# Side-chain changes in a minibinder against inorganic pyrophosphatase

The target was inorganic pyrophosphatase from Buchnera aphidicola subsp. Schizaphis graminum.

Target sequence: MNLNLIKAGNNIPSDIYVIIEISSNSSPIKYEVDKQSGVLFVDRFIPTPMFYPCNYGYINETLSLDGDPLDVLVPSPYPIQSNVVINCKPVGILKMHDESGNDAKIIAVPNDKVSKEYENINDISDISELLKKQISHFFQYYKTLEKEKWVEIIGWGDHHEAKLEIKNSYDRAKKNTSLK

Starting binder sequence: GKLSDEQLTAKREAEYRMIKVLGKMGKVDGKSGKEMRAIARQLVATLHAAKTASAAEKAALHDKFVADLKKKMPKADPADMEEFERNLKVVLQ

Folding the sequences together gives this model.
């Protein structure tokens, strides 16, 4: 499997490919794709008995300010298995900081190529309040039983902030690989 | 008012630097994760209060948080504290 060949999307920042690492409703095992090999690794077992509320992955060909590819949360009608690519549109961003520094998660939904069910979901205000609360709650508390780990939620940003984060992270990755 | 893409990018970068240097200062001062979480919670509360604040109120929020932080982190490098102060001012705009 060659996940390194997966483009960031068909039209950055509005049309993105998300590589799924962790299925929604999963036990709290922090799976991470090893970007070199494309193999899914167990990073750690999270001791808090909380299920992931949403599919979780990343956008290849991006470099966030913390030095990793940009993280994405994808709501869907069914859990999406790991090491799968789904074509999405970004609709919002959850901003937080944790023990390692600043962090952000893009919220993106399947685009019309995958499902018409999300055609009217275009901004964070279109995402259910309950789902946003579940996501915020999960990230606020999921590390609470680990020593020296914590999260404080800053808040939600709209689709414009999400798209800007994606574009800036895409451009940053291009500078690190092509201009050298 | 609405921030331009350039202003939003600058604010985002300042937030990153601010939080990074806060972590560095906490480590130098010997703060536990619990203590750092409490400081982070206060910072988030300050950011939330600033969203509906006047320019004068934002300056007061900035000065109060910084004064409290200096009391909590007496061992922090003054250059790092100054970096935190500069970036917090940008983030609160």
């Amino acid at each position: 499997m060659n996940l390194n060949l997966i483009k960031a999307g068909n039209n950055i920042p509005s049309d993105i490919y998300v590589i799924i690492e962790i299925s929604s409703n999963s036990s709290p095992i922090k799976y991470e794709v090893d970007k070199q090999s494309g193999v899914l690794f167990v990073d750690r077992f999270i001791p808090t008995p909380m299920f992931y509320p949403c599919n979780y992955g990343y956008i290849n060909e991006t470099l966030s300010l913390d030095g990793d590819p940009l993280d994405v949360l994808v709501p869907s009608p069914y859990p999406i298995q790991s090491n799968v690519v789904i074509n999405c549109k970004p609709v919002g961003i959850l901003k937080m900081h944790d023990e390692s520094g600043n962090d952000a998660k893009i919220i993106a939904v399947p685009n019309d190529k995958v499902s018409k069910e999300y055609e009217n979901i275009n901004d964070i205000s279109d995402i259910s309040e309950l789902l946003k609360k579940q996501i915020s709650h999960f990230f606020q508390y999921y590390k609470t039983l680990e020593k020296e780990k914590w999260v404080e939620i800053i808040g939600w940003g709209d689709h414009h902030e999400a798209k800007l984060e994606i574009k800036n992270s895409y451009d940053r990755a291009k500078k690190n690989t092509s201009l050298k | 008012g609405k921030l331009s893409d350039e202003q939003l990018t600058a604010k985002r970068e300042a937030e990153y630097r601010m939080i990074k240097v806060l972590g560095k200062m906490g480590k130098v001062d010997g703060k536990s994760g619990k203590e750092m979480r409490a400081i982070a919670r206060q910072l988030v509360a300050t950011l939330h209060a600033a969203k509906t604040a006047s320019a004068a109120e934002k300056a007061a929020l900035h000065d109060k948080f910084v004064a409290d932080l200096k009391k909590k982190m007496p061992k922090a490098d003054p250059a790092d504290m100054e970096e935190f102060e500069r970036n917090l001012k940008v983030v609160l705009q």

All structures and binding outcomes here were predicted by computer, not measured.

1. The first design carried Arg12Asp + Gly33His. In binder helix 1, Arg12 had formed a salt bridge with target Glu165 and a hydrogen bond with Asn102; in helix 2, the Gly33 backbone had hydrogen-bonded to target Glu148. Introducing the pair sharply lowered predicted affinity, and the starting binder was retained. His33 contacted Glu148, while Asp12 paired with target Lys95 but lay close to Glu165. Repulsion between those like charges may have contributed, though neither change was tested alone.

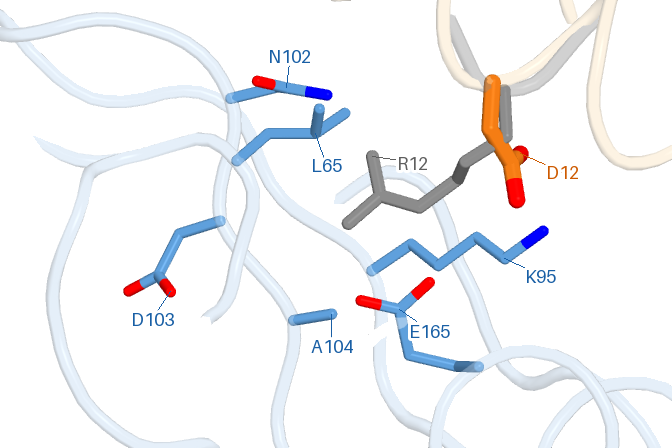
Arg12Asp near target Lys95, Asn102 and Glu165, with the old side chain gray, the new one orange and target residues blue. The close-ups each come from a single predicted structure, whose polar contacts are dashed; the description keeps to bonds found in a majority of the models.

2. Tyr16Met replaced a helix 1 ring that lay against target Leu65, Asp66 and Asn102 and hydrogen-bonded to the Leu65 backbone. Predicted affinity went down, and the change was dropped. Methionine kept only the packing on Leu65. It probably could not make up for the tyrosine's broad ring and polar hydroxyl in this setting.

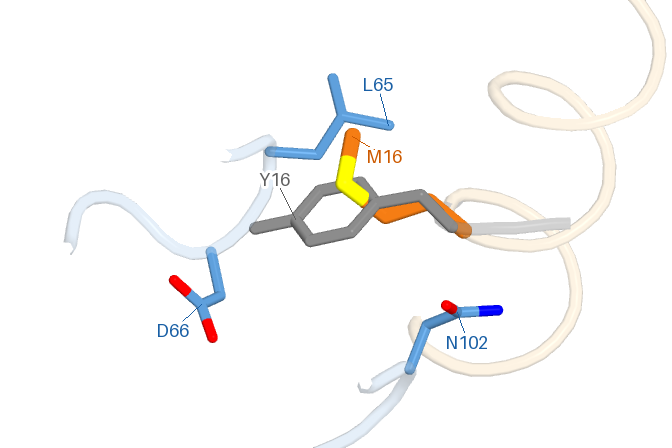
Tyr16Met beside target Leu65, Asp66 and Asn102.

3. Gly33Asn added a small polar side chain to helix 2, where glycine had bonded through its backbone to target Glu148. The computed verdict was that it destabilized binding, so it was set aside. Asn33 rested on Glu148 and hydrogen-bonded to target Trp150, but the backbone bond disappeared, as did the bond from binder Arg12 to target Asn102. The gains apparently did not repay the losses.

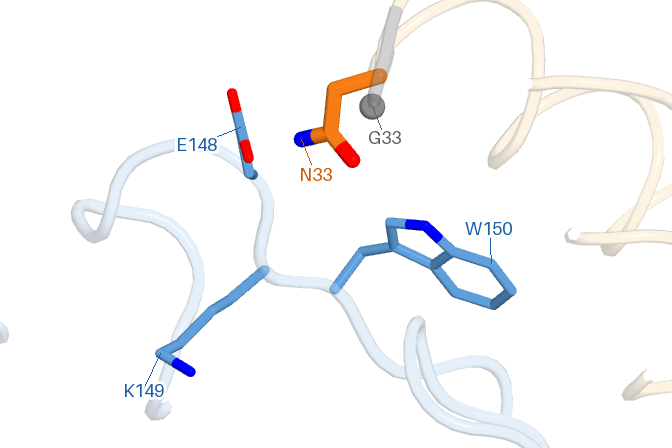
Gly33Asn with target Glu148, Lys149 and Trp150.

4. Arg12Gln removed the charge from the helix 1 residue that packed and paired with target Glu165 and bonded to Asn102. Relative to the best design so far, it was predicted to be detrimental and was not kept. Glutamine offered just a hydrogen bond to Glu165, probably a poor substitute for arginine's combination of contacts.

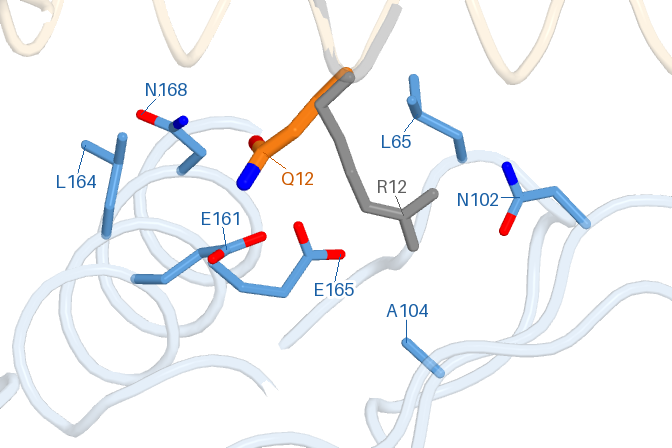
Arg12Gln among target Leu65, Asn102, Glu161 and Glu165.

5. Asp5Tyr altered an early position in helix 1, where aspartate hydrogen-bonded to target His160 and touched Leu164. The modelled consequence was greatly weakened binding, and aspartate stayed. Tyrosine still met Leu164 but lost the His160 bond, and contacts shifted farther along the helix at binder Arg12 and Tyr16. A short hydrogen-bond acceptor here may help seat the whole helix.

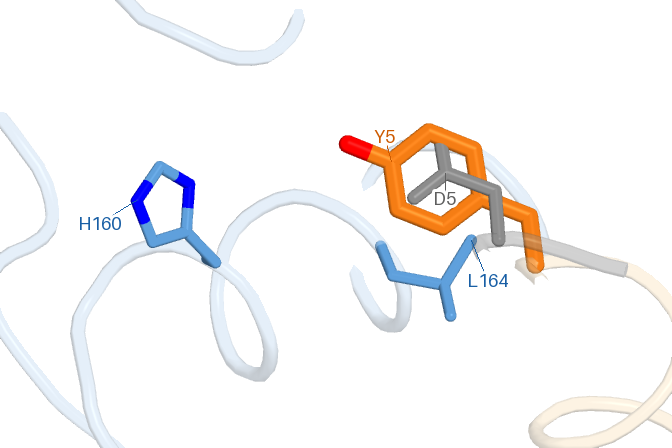
Asp5Tyr next to target His160 and Leu164.

6. Arg12His + Ile19Leu + Arg37Thr spanned both contacting helices. Arg12 had engaged target Asn102 and Glu165, and Ile19 had covered target His97, Gly101 and Asn102. In helix 2, Arg37 had lain on target Trp150, paired with Glu152 and bonded to the Gln140 backbone. In a word, the prediction was worse, and the set was discarded. Leu19 preserved the packing, His12 turned to target Glu161, and Thr37 scarcely reached the target. The lost arginine contacts were a plausible cause, but their effects could not be separated.

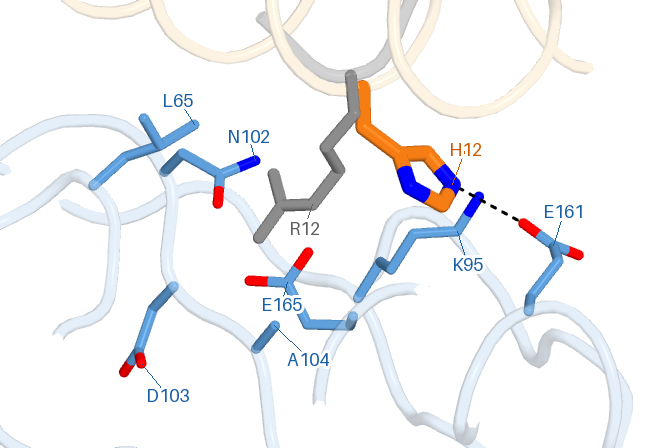
Arg12His near target Asn102, Glu161 and Glu165.

7. The next design combined Thr9Val + Arg12Gln + Met36Phe. In helix 1, Thr9 had hydrogen-bonded to target Asn168 and Arg12 had held target Asn102 and Glu165; in helix 2, Met36 had leaned on target Trp150. Introducing these changes lowered predicted affinity, so none was kept. Val9 touched Asn168 without bonding, Gln12 bonded to the target Glu161 backbone, and Phe36 stayed on Trp150. Since Arg12Gln had been unfavorable alone, the other changes were not necessarily harmful.

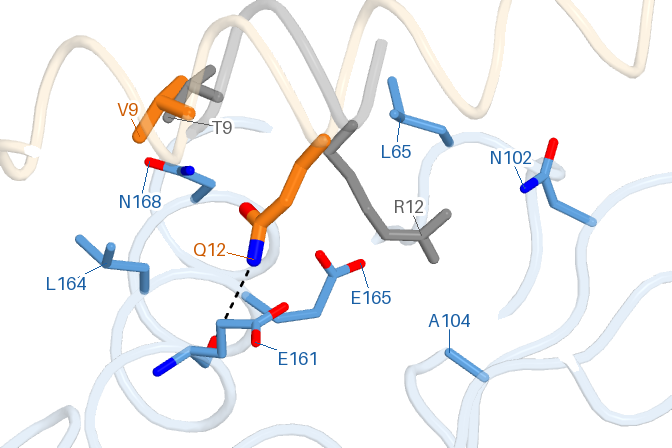
Arg12Gln and Thr9Val with target Glu161, Glu165 and Asn168.

8. Arg41Tyr replaced a helix 2 residue that lay against target Glu152 and formed a salt bridge with it. Predicted affinity for this variant fell, leaving the starting binder in the lead. Tyrosine maintained the packing but not the salt bridge, suggesting that positive charge was useful beside this glutamate.

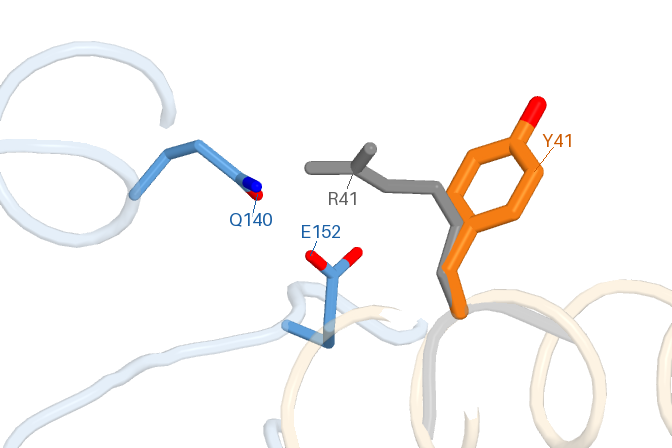
Arg41Tyr beside target Gln140 and Glu152.

9. Gly33Trp placed a large aromatic group in helix 2, at the glycine whose backbone bonded to target Glu148. The computed verdict was that it stabilized binding, and this became the best design so far. Tryptophan gave up the backbone bond but settled against both Glu148 and target Trp150. Its broad ring probably buried enough surface to outweigh that loss, as the smaller asparagine had not.

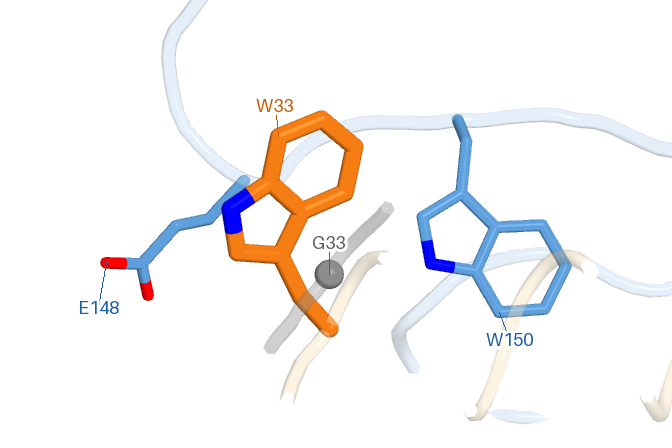
Gly33Trp with target Glu148 and Trp150.

10. Glu15Asp + Ile19Met was made in helix 1 of the Trp33 binder. Glu15 had hydrogen-bonded to target Asn102, and Ile19 had rested on target His97, Gly101 and Asn102. Against the best design so far, the pair was predicted to be slightly beneficial and was carried forward. Asp15 bonded to both His97 and Asn102, while Met19 covered His97 and Gly101. Binder Arg12 and Tyr16 lost their hydrogen bonds to target Asn102 and Leu65, respectively, which may explain why the joint gain was small.

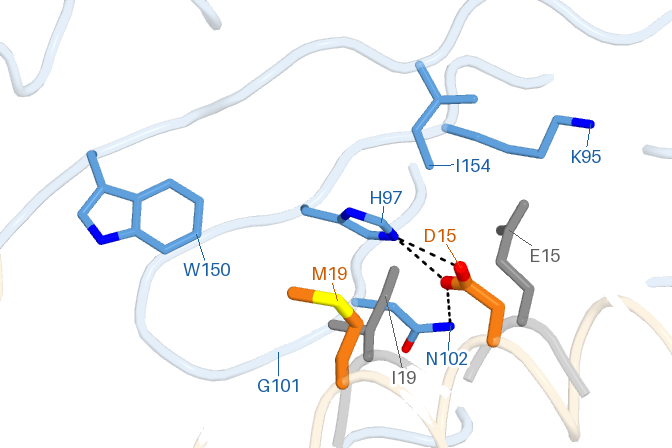
Ile19Met and Glu15Asp near target His97, Gly101 and Asn102.

11. Arg41Lys exchanged one positive residue for another in helix 2, where arginine now simply rested against target Glu152. The expected consequence was preserved binding, and arginine was retained. Lysine made the same contact. Together with the tyrosine result, this suggested that either flexible, basic side chain suited the site.

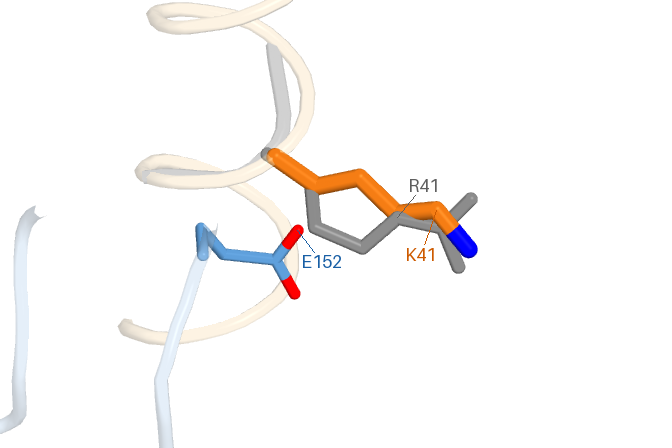
Arg41Lys next to target Glu152.

12. Arg12Ser shortened the helix 1 residue whose remaining contact was its salt bridge with target Glu165. The prediction, in a word, was neutral, and the change was not adopted. Serine only grazed target Leu65, Asn102 and Glu165. The contrast with Arg12Gln may reflect context: arginine had already lost its Asn102 bond and its packing on Glu165, and the salt bridge alone seemed to add little.

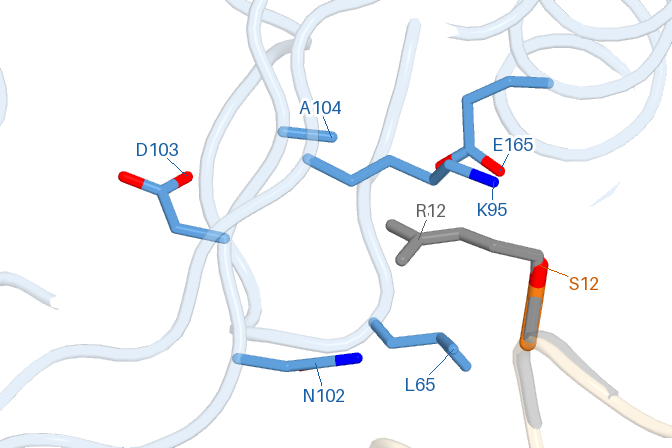
Arg12Ser among target Leu65, Asn102 and Glu165.

13. Asp5Gln + Asp15Lys + Met18Leu lay entirely in helix 1. Asp5 had bonded to target His160, Asp15 had bonded to target His97 and Asn102, and Met18 had just brushed His97. Introducing the trio greatly lowered predicted affinity, and it was rejected. The binder could no longer be placed reliably on the target, so no new contacts could explain the result. Removing both bonding aspartates was a plausible cause.

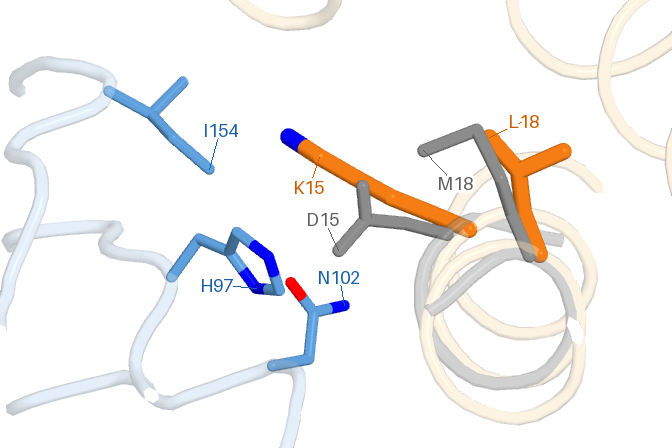
Asp15Lys and Met18Leu with target His97, Asn102 and Ile154.

14. Met19Gln + Lys20Thr altered neighbors in helix 1. Met19 had covered target His97 and Gly101, while Lys20 had lightly touched target Ser100. Predicted affinity stayed about the same, and the pair was not taken up. Gln19 kept the packing, reached target Asn102 and hydrogen-bonded to His97; Thr20 made no lasting contact. Position 19 thus appeared to accept a polar side chain of similar length.

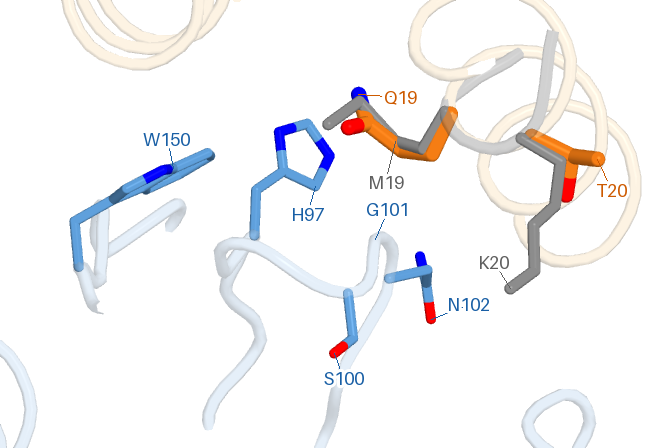
Met19Gln and Lys20Thr near target His97, Ser100, Gly101 and Asn102.

15. Asp15Gln + Val44Tyr changed the helix 1 aspartate bonded to target His97 and Asn102, and a helix 2 valine resting on target Ile154. The computed verdict was strong destabilization of binding, so both were dropped. Gln15 held Asn102 but lost His97, which now met Tyr44 and no longer touched binder Leu43. Either the missing aspartate or crowding by the ring could have disturbed the fit around this histidine.

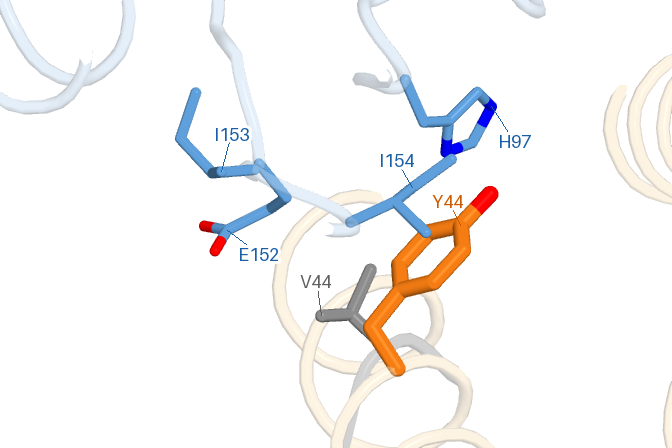
Val44Tyr beside target His97, Glu152, Ile153 and Ile154.

16. Glu13Tyr replaced a helix 1 residue that only skimmed target Leu65. Compared with the best design so far, it was predicted to be neutral, and glutamate remained. The tyrosine nestled against Leu65, but binder Tyr16 lost contact with target Asn102. The gain and loss may have offset each other.

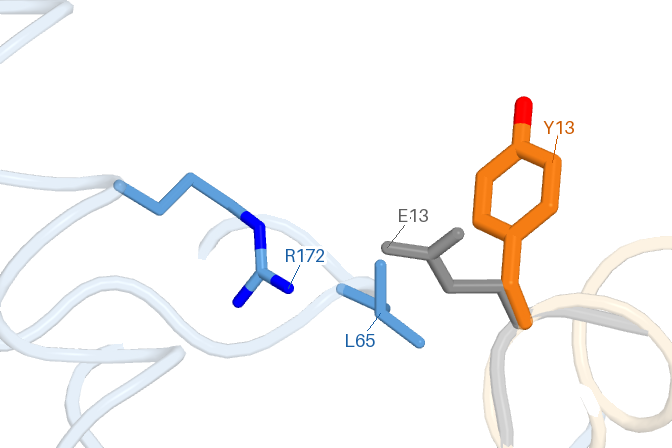
Glu13Tyr with target Leu65 and Arg172.

17. The next design carried Tyr16His + Gly23Leu + Arg37His. In helix 1, Tyr16 had touched target Leu65 and Asn102, and Gly23 had lacked a steady partner; in helix 2, Arg37 by now only lay against target Trp150. The modelled consequence was slightly strengthened binding, and all three were carried forward. His16 kept Leu65, Leu23 reached target Ser100, and His37 stayed on Trp150 while packing and hydrogen-bonding with target Glu152. The added contacts probably helped, although no single change could be credited.

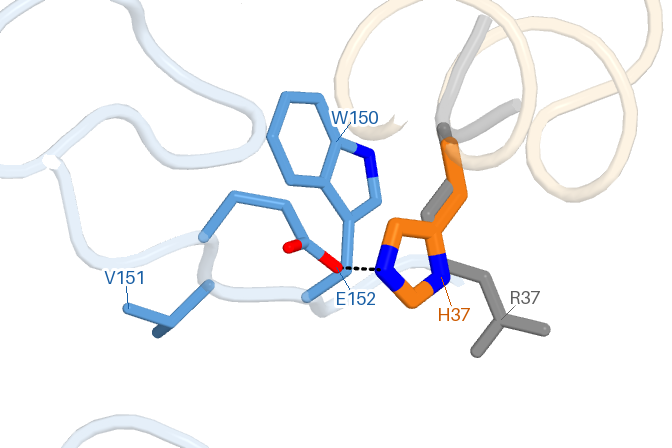
Arg37His near target Trp150, Val151 and Glu152.

18. Arg12Thr + Met18Ser + His37Tyr followed. In helix 1, Arg12 had paired with target Glu165 and Met18 had grazed target His97; in helix 2, His37 had engaged target Trp150 and Glu152. Summed up in a word, the predicted effect was neutral, and the set was not kept. Thr12 and Ser18 made little or no contact, whereas Tyr37 lay on Trp150 and bonded to target Gln140 and Glu152. Another polar ring seemed acceptable there, though opposing effects could have cancelled.

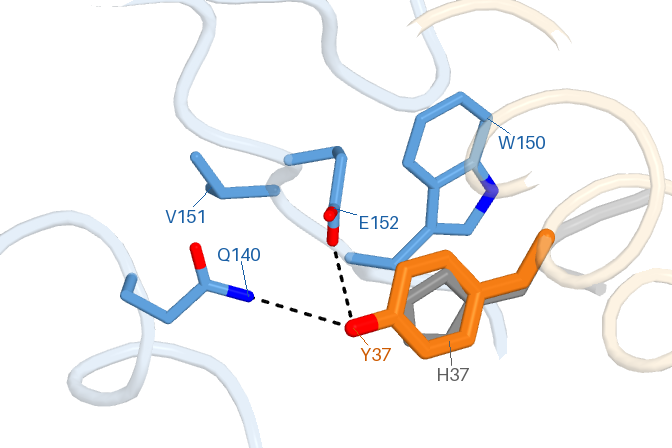
His37Tyr with target Gln140, Trp150 and Glu152.

19. Asp15Phe + His16Leu put hydrophobic residues into helix 1, where Asp15 had bonded to target His97 and Asn102 and His16 had touched target Leu65. Introducing them lowered predicted affinity steeply, and neither was retained. The binder's position became too uncertain for its contacts to be interpreted. Phenylalanine's inability to replace the aspartate's hydrogen bonds was a likely factor, but leucine may have contributed.

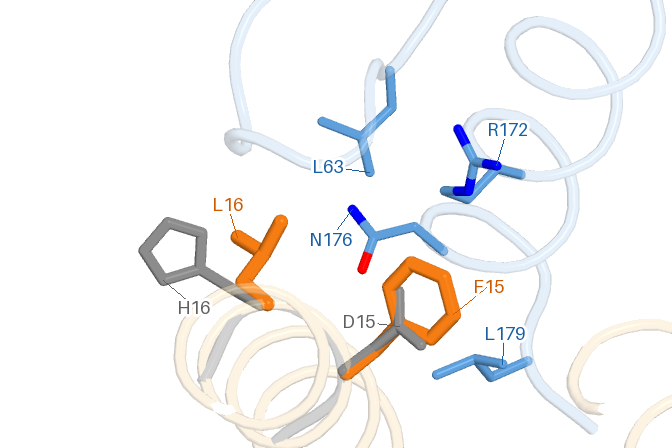
Asp15Phe and His16Leu, with the previous binder superimposed on the new pose, near target Leu63, Arg172, Asn176 and Leu179.

The best design overall was design 17, which carried Glu15Asp + Tyr16His + Ile19Met + Gly23Leu + Gly33Trp + Arg37His. Its predicted binding was far better than that of the starting binder, and its interface was modelled with confidence.

Final binder sequence: GKLSDEQLTAKREADHRMMKVLLKMGKVDGKSWKEMHAIARQLVATLHAAKTASAAEKAALHDKFVADLKKKMPKADPADMEEFERNLKVVLQ

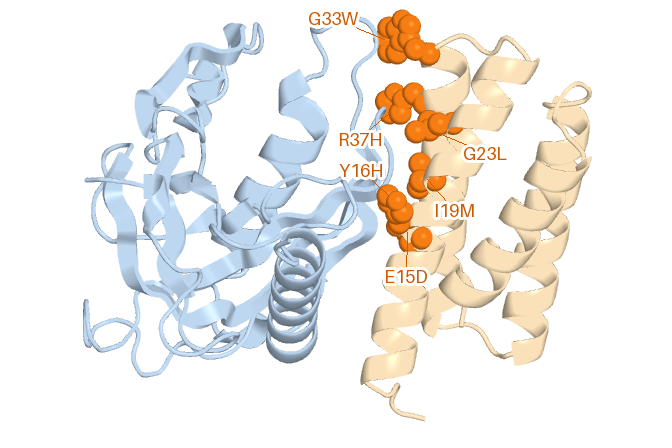
The whole final complex, with the target pale blue, the binder pale orange and side chains that differ from the start as orange spheres.

On binder helix 1, the predictions favored short, acidic hydrogen-bond acceptors: Asp5 facing target His160, and Asp15 facing target His97 and Asn102. Every design that replaced either fared far worse, although only Asp5 was replaced alone. Around them, the favored binder set Leu8 against target Leu164, Thr9 against Asn168, a polar ring at position 16 against Leu65, a flexible chain at 19 against His97, and Leu23 against Ser100. Binder Arg12 mattered in the starting design, but small polar residues were tolerated once only its salt bridge remained.

On helix 2, the predictions favored tryptophan at position 33 beside target Glu148, the only change shown to help by itself. They also supported a hydrogen-bonding ring at 37 against target Trp150 and Glu152, a positive residue at 41 beside Glu152, and aliphatic residues at 44 and 47 over target Ile154, whose backbone bonded to binder His48. They argued against tyrosine at binder positions 5 and 41, glutamine at 12, methionine at 16 and asparagine at 33 and, less certainly because other changes accompanied them, against an acid at 12 or a bulky ring at 44.